Mutating an antibody Fv against a Xanthomonas dehydratase

The target is a dehydratase from Xanthomonas: MVPGVVVLDHVLQAVEAVHGPRAAARLPQVKFVQPLLPGQTASVTLEGDGPRWRFRVQRDGALLVSGELVAEAAA

The starting Fv, with heavy (H:) and light (L:) chains each numbered sequentially: VH: QITLKESGPTLVKPTQTLTLTCTFSGFSLSTSGMGASWIRQPPGKALEWLASIFSKRLGSNNPSLKSRLTVTKDTSKNQVVLTMTNMDPVDTATYYCARHEFYIGVGILFPVWGQGTLVTVSS VL: DIQMTQSPSSLSTSVGDRVTITCRASQGISSGLAWYQQKPGKAPKLLIYAASTLQSGVASRFSGSGSGTDFTFTISSLQPEDVATYFCQQGYDNNLTFGQGTKLEIK

All structures and binding effects here are computed predictions, and none has been measured.

1. Computationally, the binder carrying H:G59S binds far more favorably than the starting design. This CDR-H2 position hydrogen bonds through its backbone to target Ala25 and Leu27 both before and after. Serine adds no contact of its own, so it may help by stiffening the paired segment. Elsewhere, L:Asp93 gains a salt bridge to target Lys31, while H:Asn61 loses its bond to target Arg26. This candidate becomes the running best.

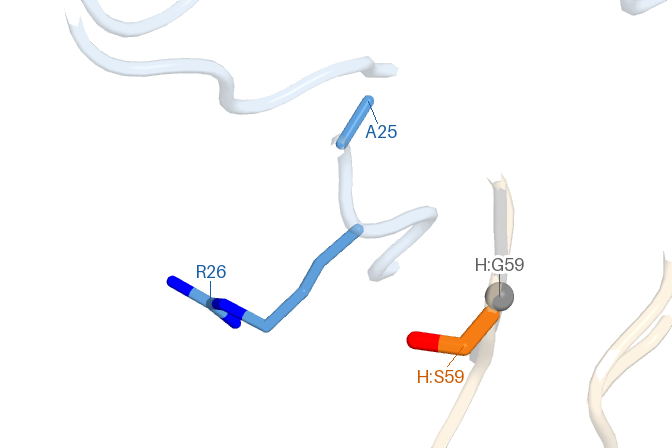
H:G59S beside target Ala25 and Arg26, with the old side chain gray, the new one orange and target residues blue. Throughout, dashed lines are the polar contacts of just the one model drawn; the discussion ignores those that don't recur across predictions.

2. Against the running best, H:F102H+L:N95P likely loses heavily on binding. Beforehand, H:Phe102 in CDR-H3 rests against target Gly4, Val5, Leu8 and Phe32, and L:Asn95 in CDR-L3 hydrogen bonds to target Gln29 and the Pro28 backbone. The candidate cannot be placed reliably on the target, so its contacts are unknown and neither mutation can be singled out. Both are dropped.

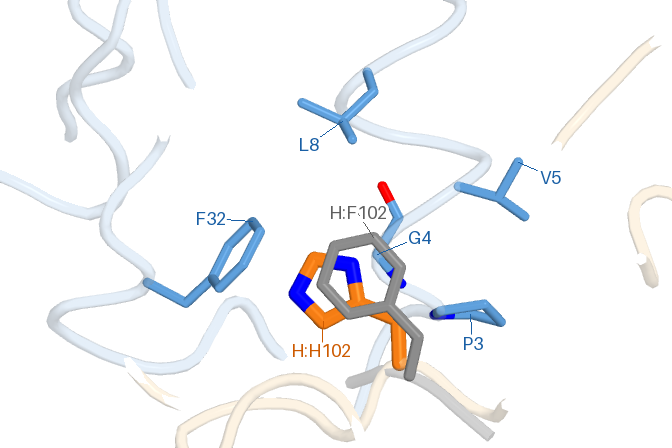
H:F102H laid onto the earlier design's pose, near target Gly4, Val5, Leu8 and Phe32.

3. The H:I104P variant is predicted to gain a great deal of affinity. Isoleucine at this CDR-H3 position touches target Gly4, Val7, Phe32, Pro35 and Val65, and proline keeps only the last two. However, neighboring H:Gly105 now forms a backbone hydrogen bond with target Phe32. Proline's ring plausibly holds the loop in a shape suited to that pairing. The mutation is carried forward.

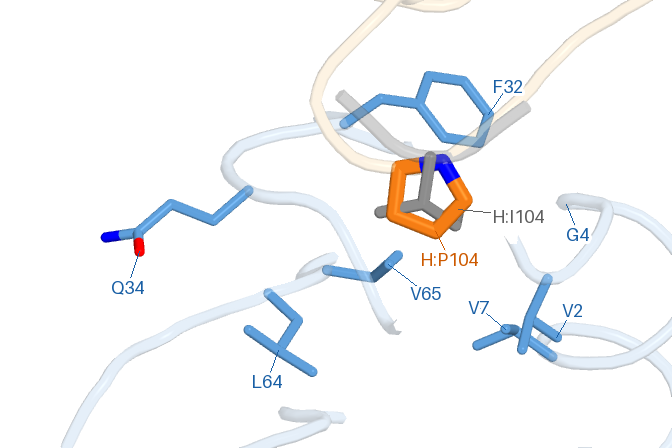
H:I104P among target Gly4, Val7, Phe32 and Val65.

4. In the model, H:L58F+L:Y92F binds less well than the running best. H:Leu58 in CDR-H2 meets target Leu8, Asp9 and Leu27, and phenylalanine extends that patch to Leu12 and Ala25. In CDR-L3, L:Phe92 lacks tyrosine's hydroxyl but retains its contacts with target Lys31, Phe32 and Val33. The contacts do not explain the loss, and neither mutation is kept.

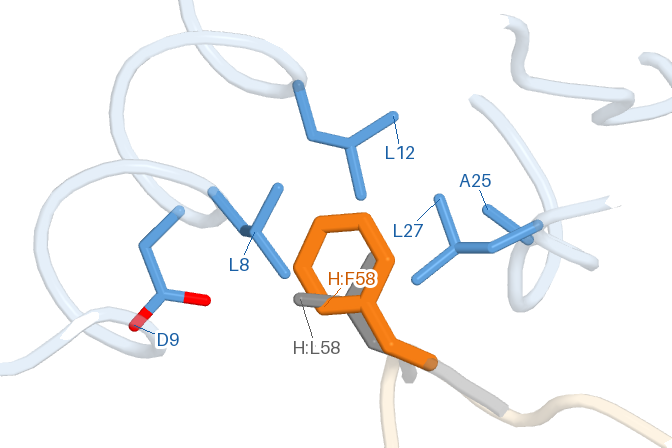
H:L58F with target Leu8, Asp9, Leu12, Ala25 and Leu27.

5. H:F102H alone likely loses to the running best by a wide margin. Histidine keeps the backbone bond to target Gly4 and adds a hydrogen bond to the Val5 backbone, but no longer reaches Leu8. Its polar ring may sit poorly against this largely hydrophobic patch, at a cost the extra bond does not repay. Phenylalanine is retained.

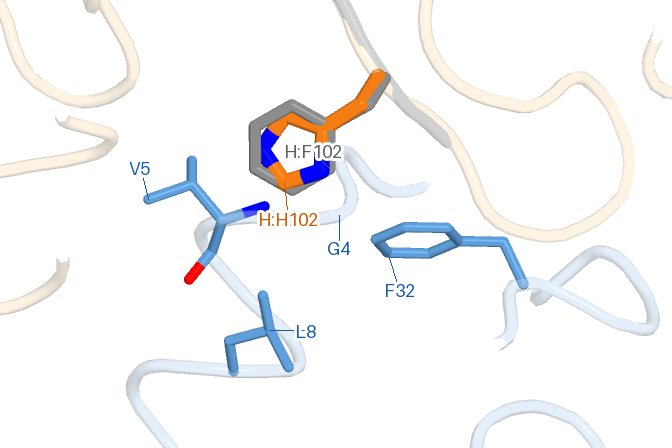
H:F102H with target Gly4, Val5, Leu8 and Phe32.

6. The H:G105Q variant is expected to lose substantial affinity. Glutamine leans against target Pro35, but glycine's backbone bond to target Phe32 disappears, as does the contact between H:Pro104 and target Val65. The loop probably needs glycine's small size or conformational freedom to approach so closely. The running best stands.

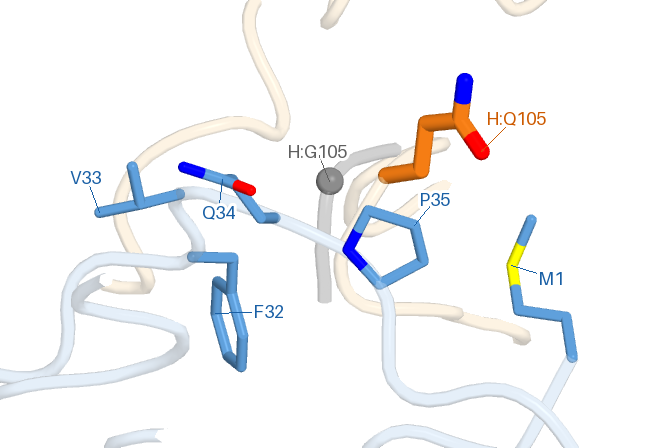
H:G105Q near target Met1, Phe32 and Pro35.

7. Computationally, H:Y103H+L:Y92P binds far less favorably than the running best. H:Tyr103 covers target Met1, Val2 and Pro3, whereas histidine finds no lasting contact. L:Pro92 preserves the backbone bond to target Phe32 but gives up tyrosine's packing along Lys31 to Val33. CDR-H3 also loses its backbone bonds to target Gly4 and Phe32. Either tyrosine, or both, may be bracing the interface, and the pair of mutations is discarded.

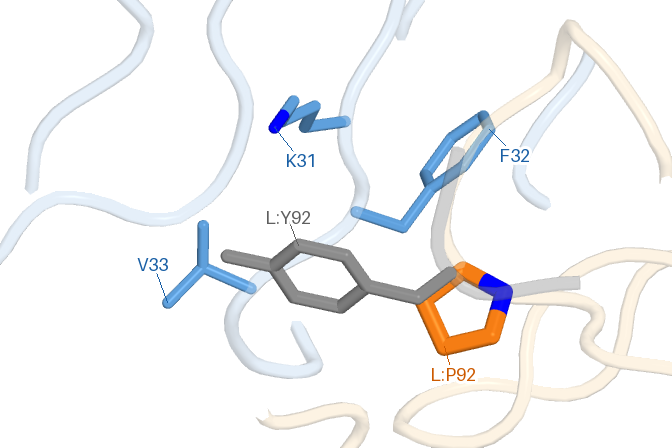
L:Y92P beside target Lys31, Phe32 and Val33.

8. Against the running best, H:R57F likely suffers a large loss in binding. This CDR-H2 arginine lies along target Leu12, forms a salt bridge with Glu16 and hydrogen bonds to the Arg22 backbone. Phenylalanine keeps the main-chain bond to target Ala25 but settles against Ala23 and Ala24. Those small hydrophobic contacts apparently cannot replace what the long, charged side chain provides, so arginine stays.

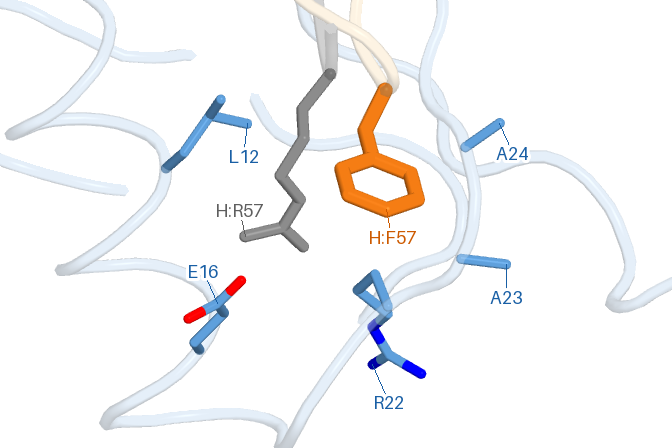
H:R57F with target Leu12, Glu16, Arg22, Ala23 and Ala24.

9. The H:F102N+L:N94V variant is predicted to gain affinity. In CDR-L3, valine gives up asparagine's side-chain bonds to the target backbone at Leu27 and Val30, keeps the main-chain pairing with Val30 and adds contact with Phe32. H:Asn102 retains the bond to target Gly4 and contact with Phe32, but leaves Val5 and Leu8, while H:Phe54 picks up target Val5. Valine's hydrophobic fit may offset the lost ring, or asparagine may be easier to accommodate than histidine. Neither effect is isolated, and both mutations are carried forward.

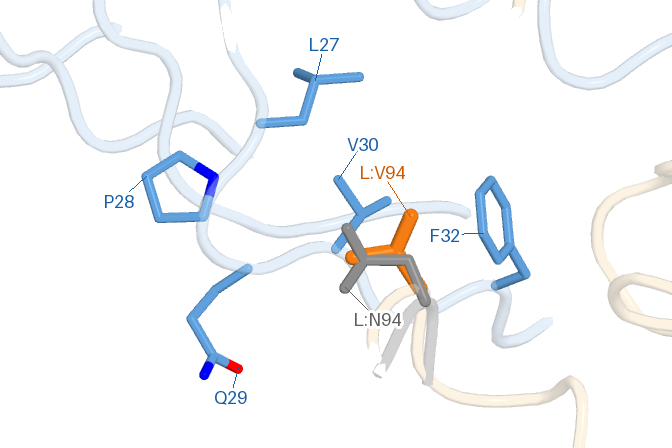
L:N94V alongside target Leu27, Gln29, Val30 and Phe32.

10. In the model, H:S32A binds comparably to the running best. Neither serine nor alanine at this CDR-H1 position makes a persistent target contact, so the hydroxyl seems dispensable. The mutation is not adopted.

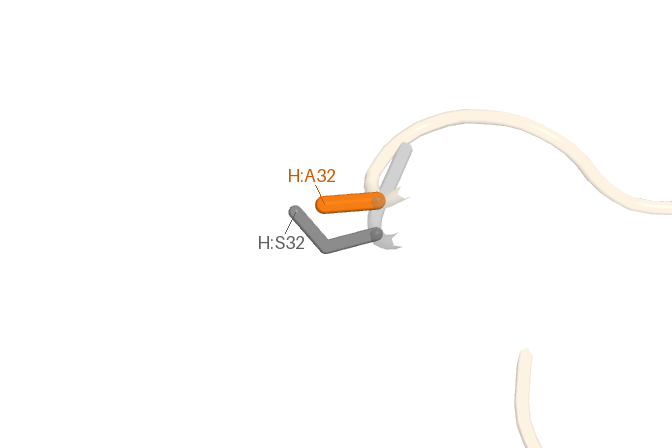
H:S32A, with no target residue close enough to draw.

11. H:G105W+L:Y92W likely falls far behind the running best on binding. H:Trp105 reaches target Met1 and Pro35 but loses the backbone bond to Phe32, just as glutamine does. L:Trp92 still holds target Phe32 but no longer touches Lys31 or Val33. The repeated loss suggests that bulk at H:105 disrupts the loop, though the light-chain mutation may contribute too. Both are dropped.

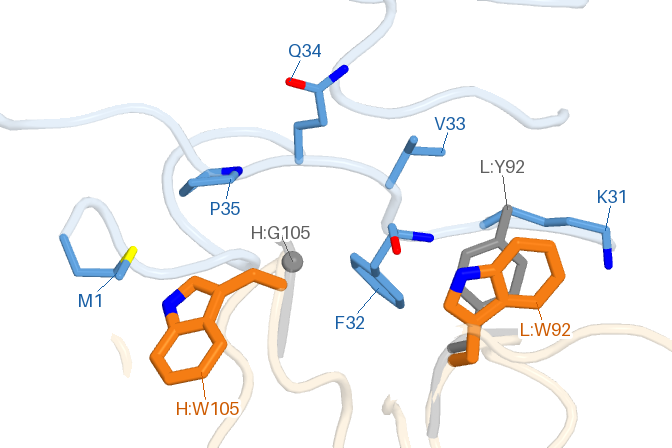
H:G105W+L:Y92W with target Met1 and Lys31 through Pro35.

12. The H:V106I variant is expected to keep about the affinity of the running best. Both branched hydrophobic side chains touch only target Met1 from this CDR-H3 position, so the extra carbon finds no new partner. Valine stays.

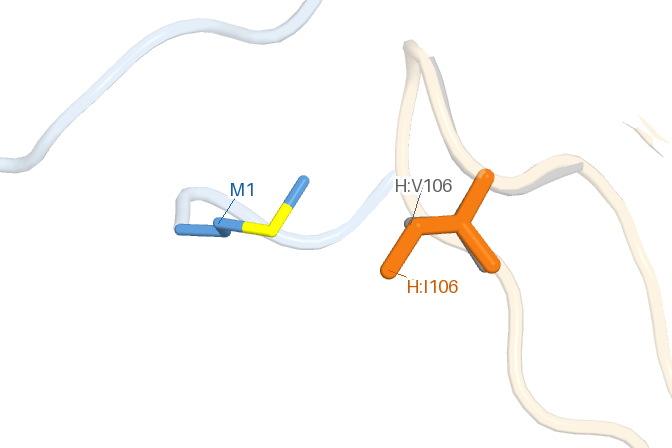
H:V106I next to target Met1.

13. Computationally, H:S32G binds about as well as the running best. Like serine and alanine, glycine makes no stable contact here, and any added flexibility appears to matter little. Serine is retained.

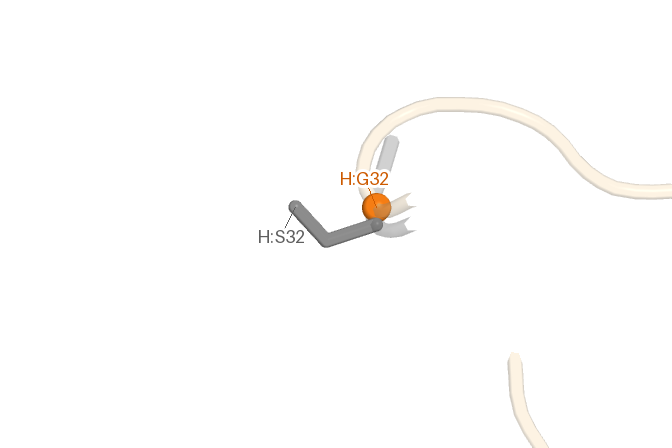
H:S32G, with no target residue near enough to show.

14. Against the running best, H:L58F+H:H100L likely ties on binding. H:Phe58 again adds target Leu12 and Ala25, while H:100 in CDR-H3 has no consistent target contact with either side chain. Elsewhere, L:Asp93 gains a hydrogen bond to target Gln29, but H:Phe54 loses target Val5 and L:Val94 loses target Phe32. These shifts may cancel out, and the pair is not kept.

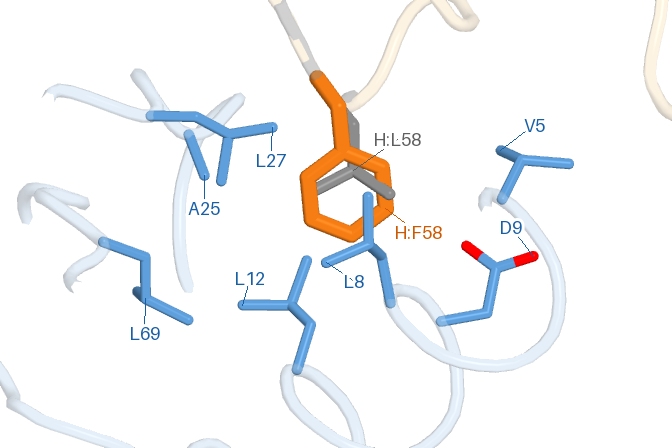
H:L58F among target Val5, Leu8, Asp9, Leu12, Ala25 and Leu27.

15. The H:K56N variant is predicted to roughly match the running best in affinity. Lysine and asparagine each only graze target Ala24 from CDR-H2, suggesting that this positive charge contributes little, unlike that of neighboring H:Arg57. The running best is unchanged.

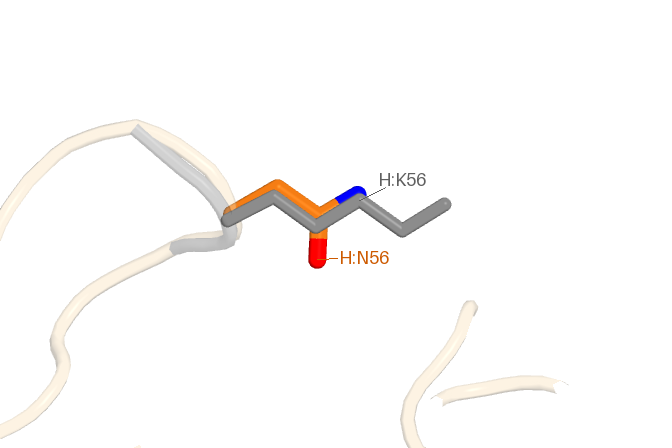
H:K56N, with no target residue within drawing range.

The best design overall is candidate 9, which carries H:G59S+H:F102N+H:I104P+L:N94V and is predicted to bind far better than the start: VH: QITLKESGPTLVKPTQTLTLTCTFSGFSLSTSGMGASWIRQPPGKALEWLASIFSKRLSSNNPSLKSRLTVTKDTSKNQVVLTMTNMDPVDTATYYCARHENYPGVGILFPVWGQGTLVTVSS VL: DIQMTQSPSSLSTSVGDRVTITCRASQGISSGLAWYQQKPGKAPKLLIYAASTLQSGVASRFSGSGSGTDFTFTISSLQPEDVATYFCQQGYDVNLTFGQGTKLEIK

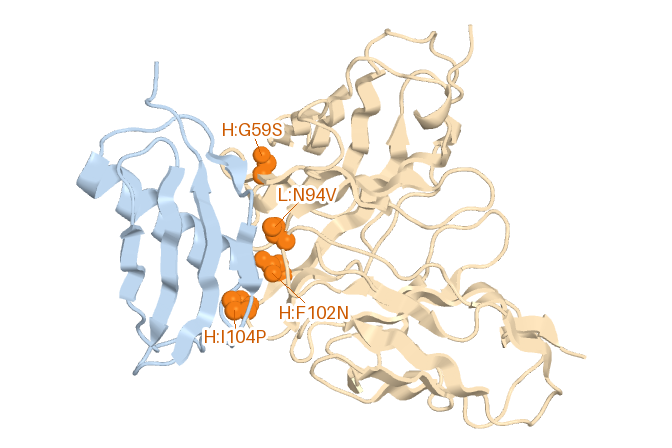
The whole final complex, with the target pale blue, the binder pale orange and side chains that differ from the start as orange spheres.

For this target, the predictions favor loops that pair with its backbone: H:57 and H:59 with target Ala25, H:59 with target Leu27, H:102 with target Gly4, L:94 with target Val30, and both H:105 and L:92 with target Phe32. Serine at H:59 and proline at H:104 give the largest predicted gains, probably by restraining those loops, while H:105 does best as glycine.

Among side chains, the predictions favor arginine at H:57 facing target Glu16, and retain an acid at L:93 facing target Lys31. They also keep tyrosines at H:103, over the target's N-terminus, and at L:92, along target Lys31 to Val33, although both are only tested in double mutations. Small, polar H:Asn102 and hydrophobic L:Val94 are favored as a pair, and moderate aliphatic side chains suffice at H:58 and H:106. The mutations tried at H:32 and H:56 make little predicted difference. What the predictions argue against is histidine at H:102, an aromatic replacement for H:Arg57, and bulk at H:105 that trades a backbone hydrogen bond for extra surface contact.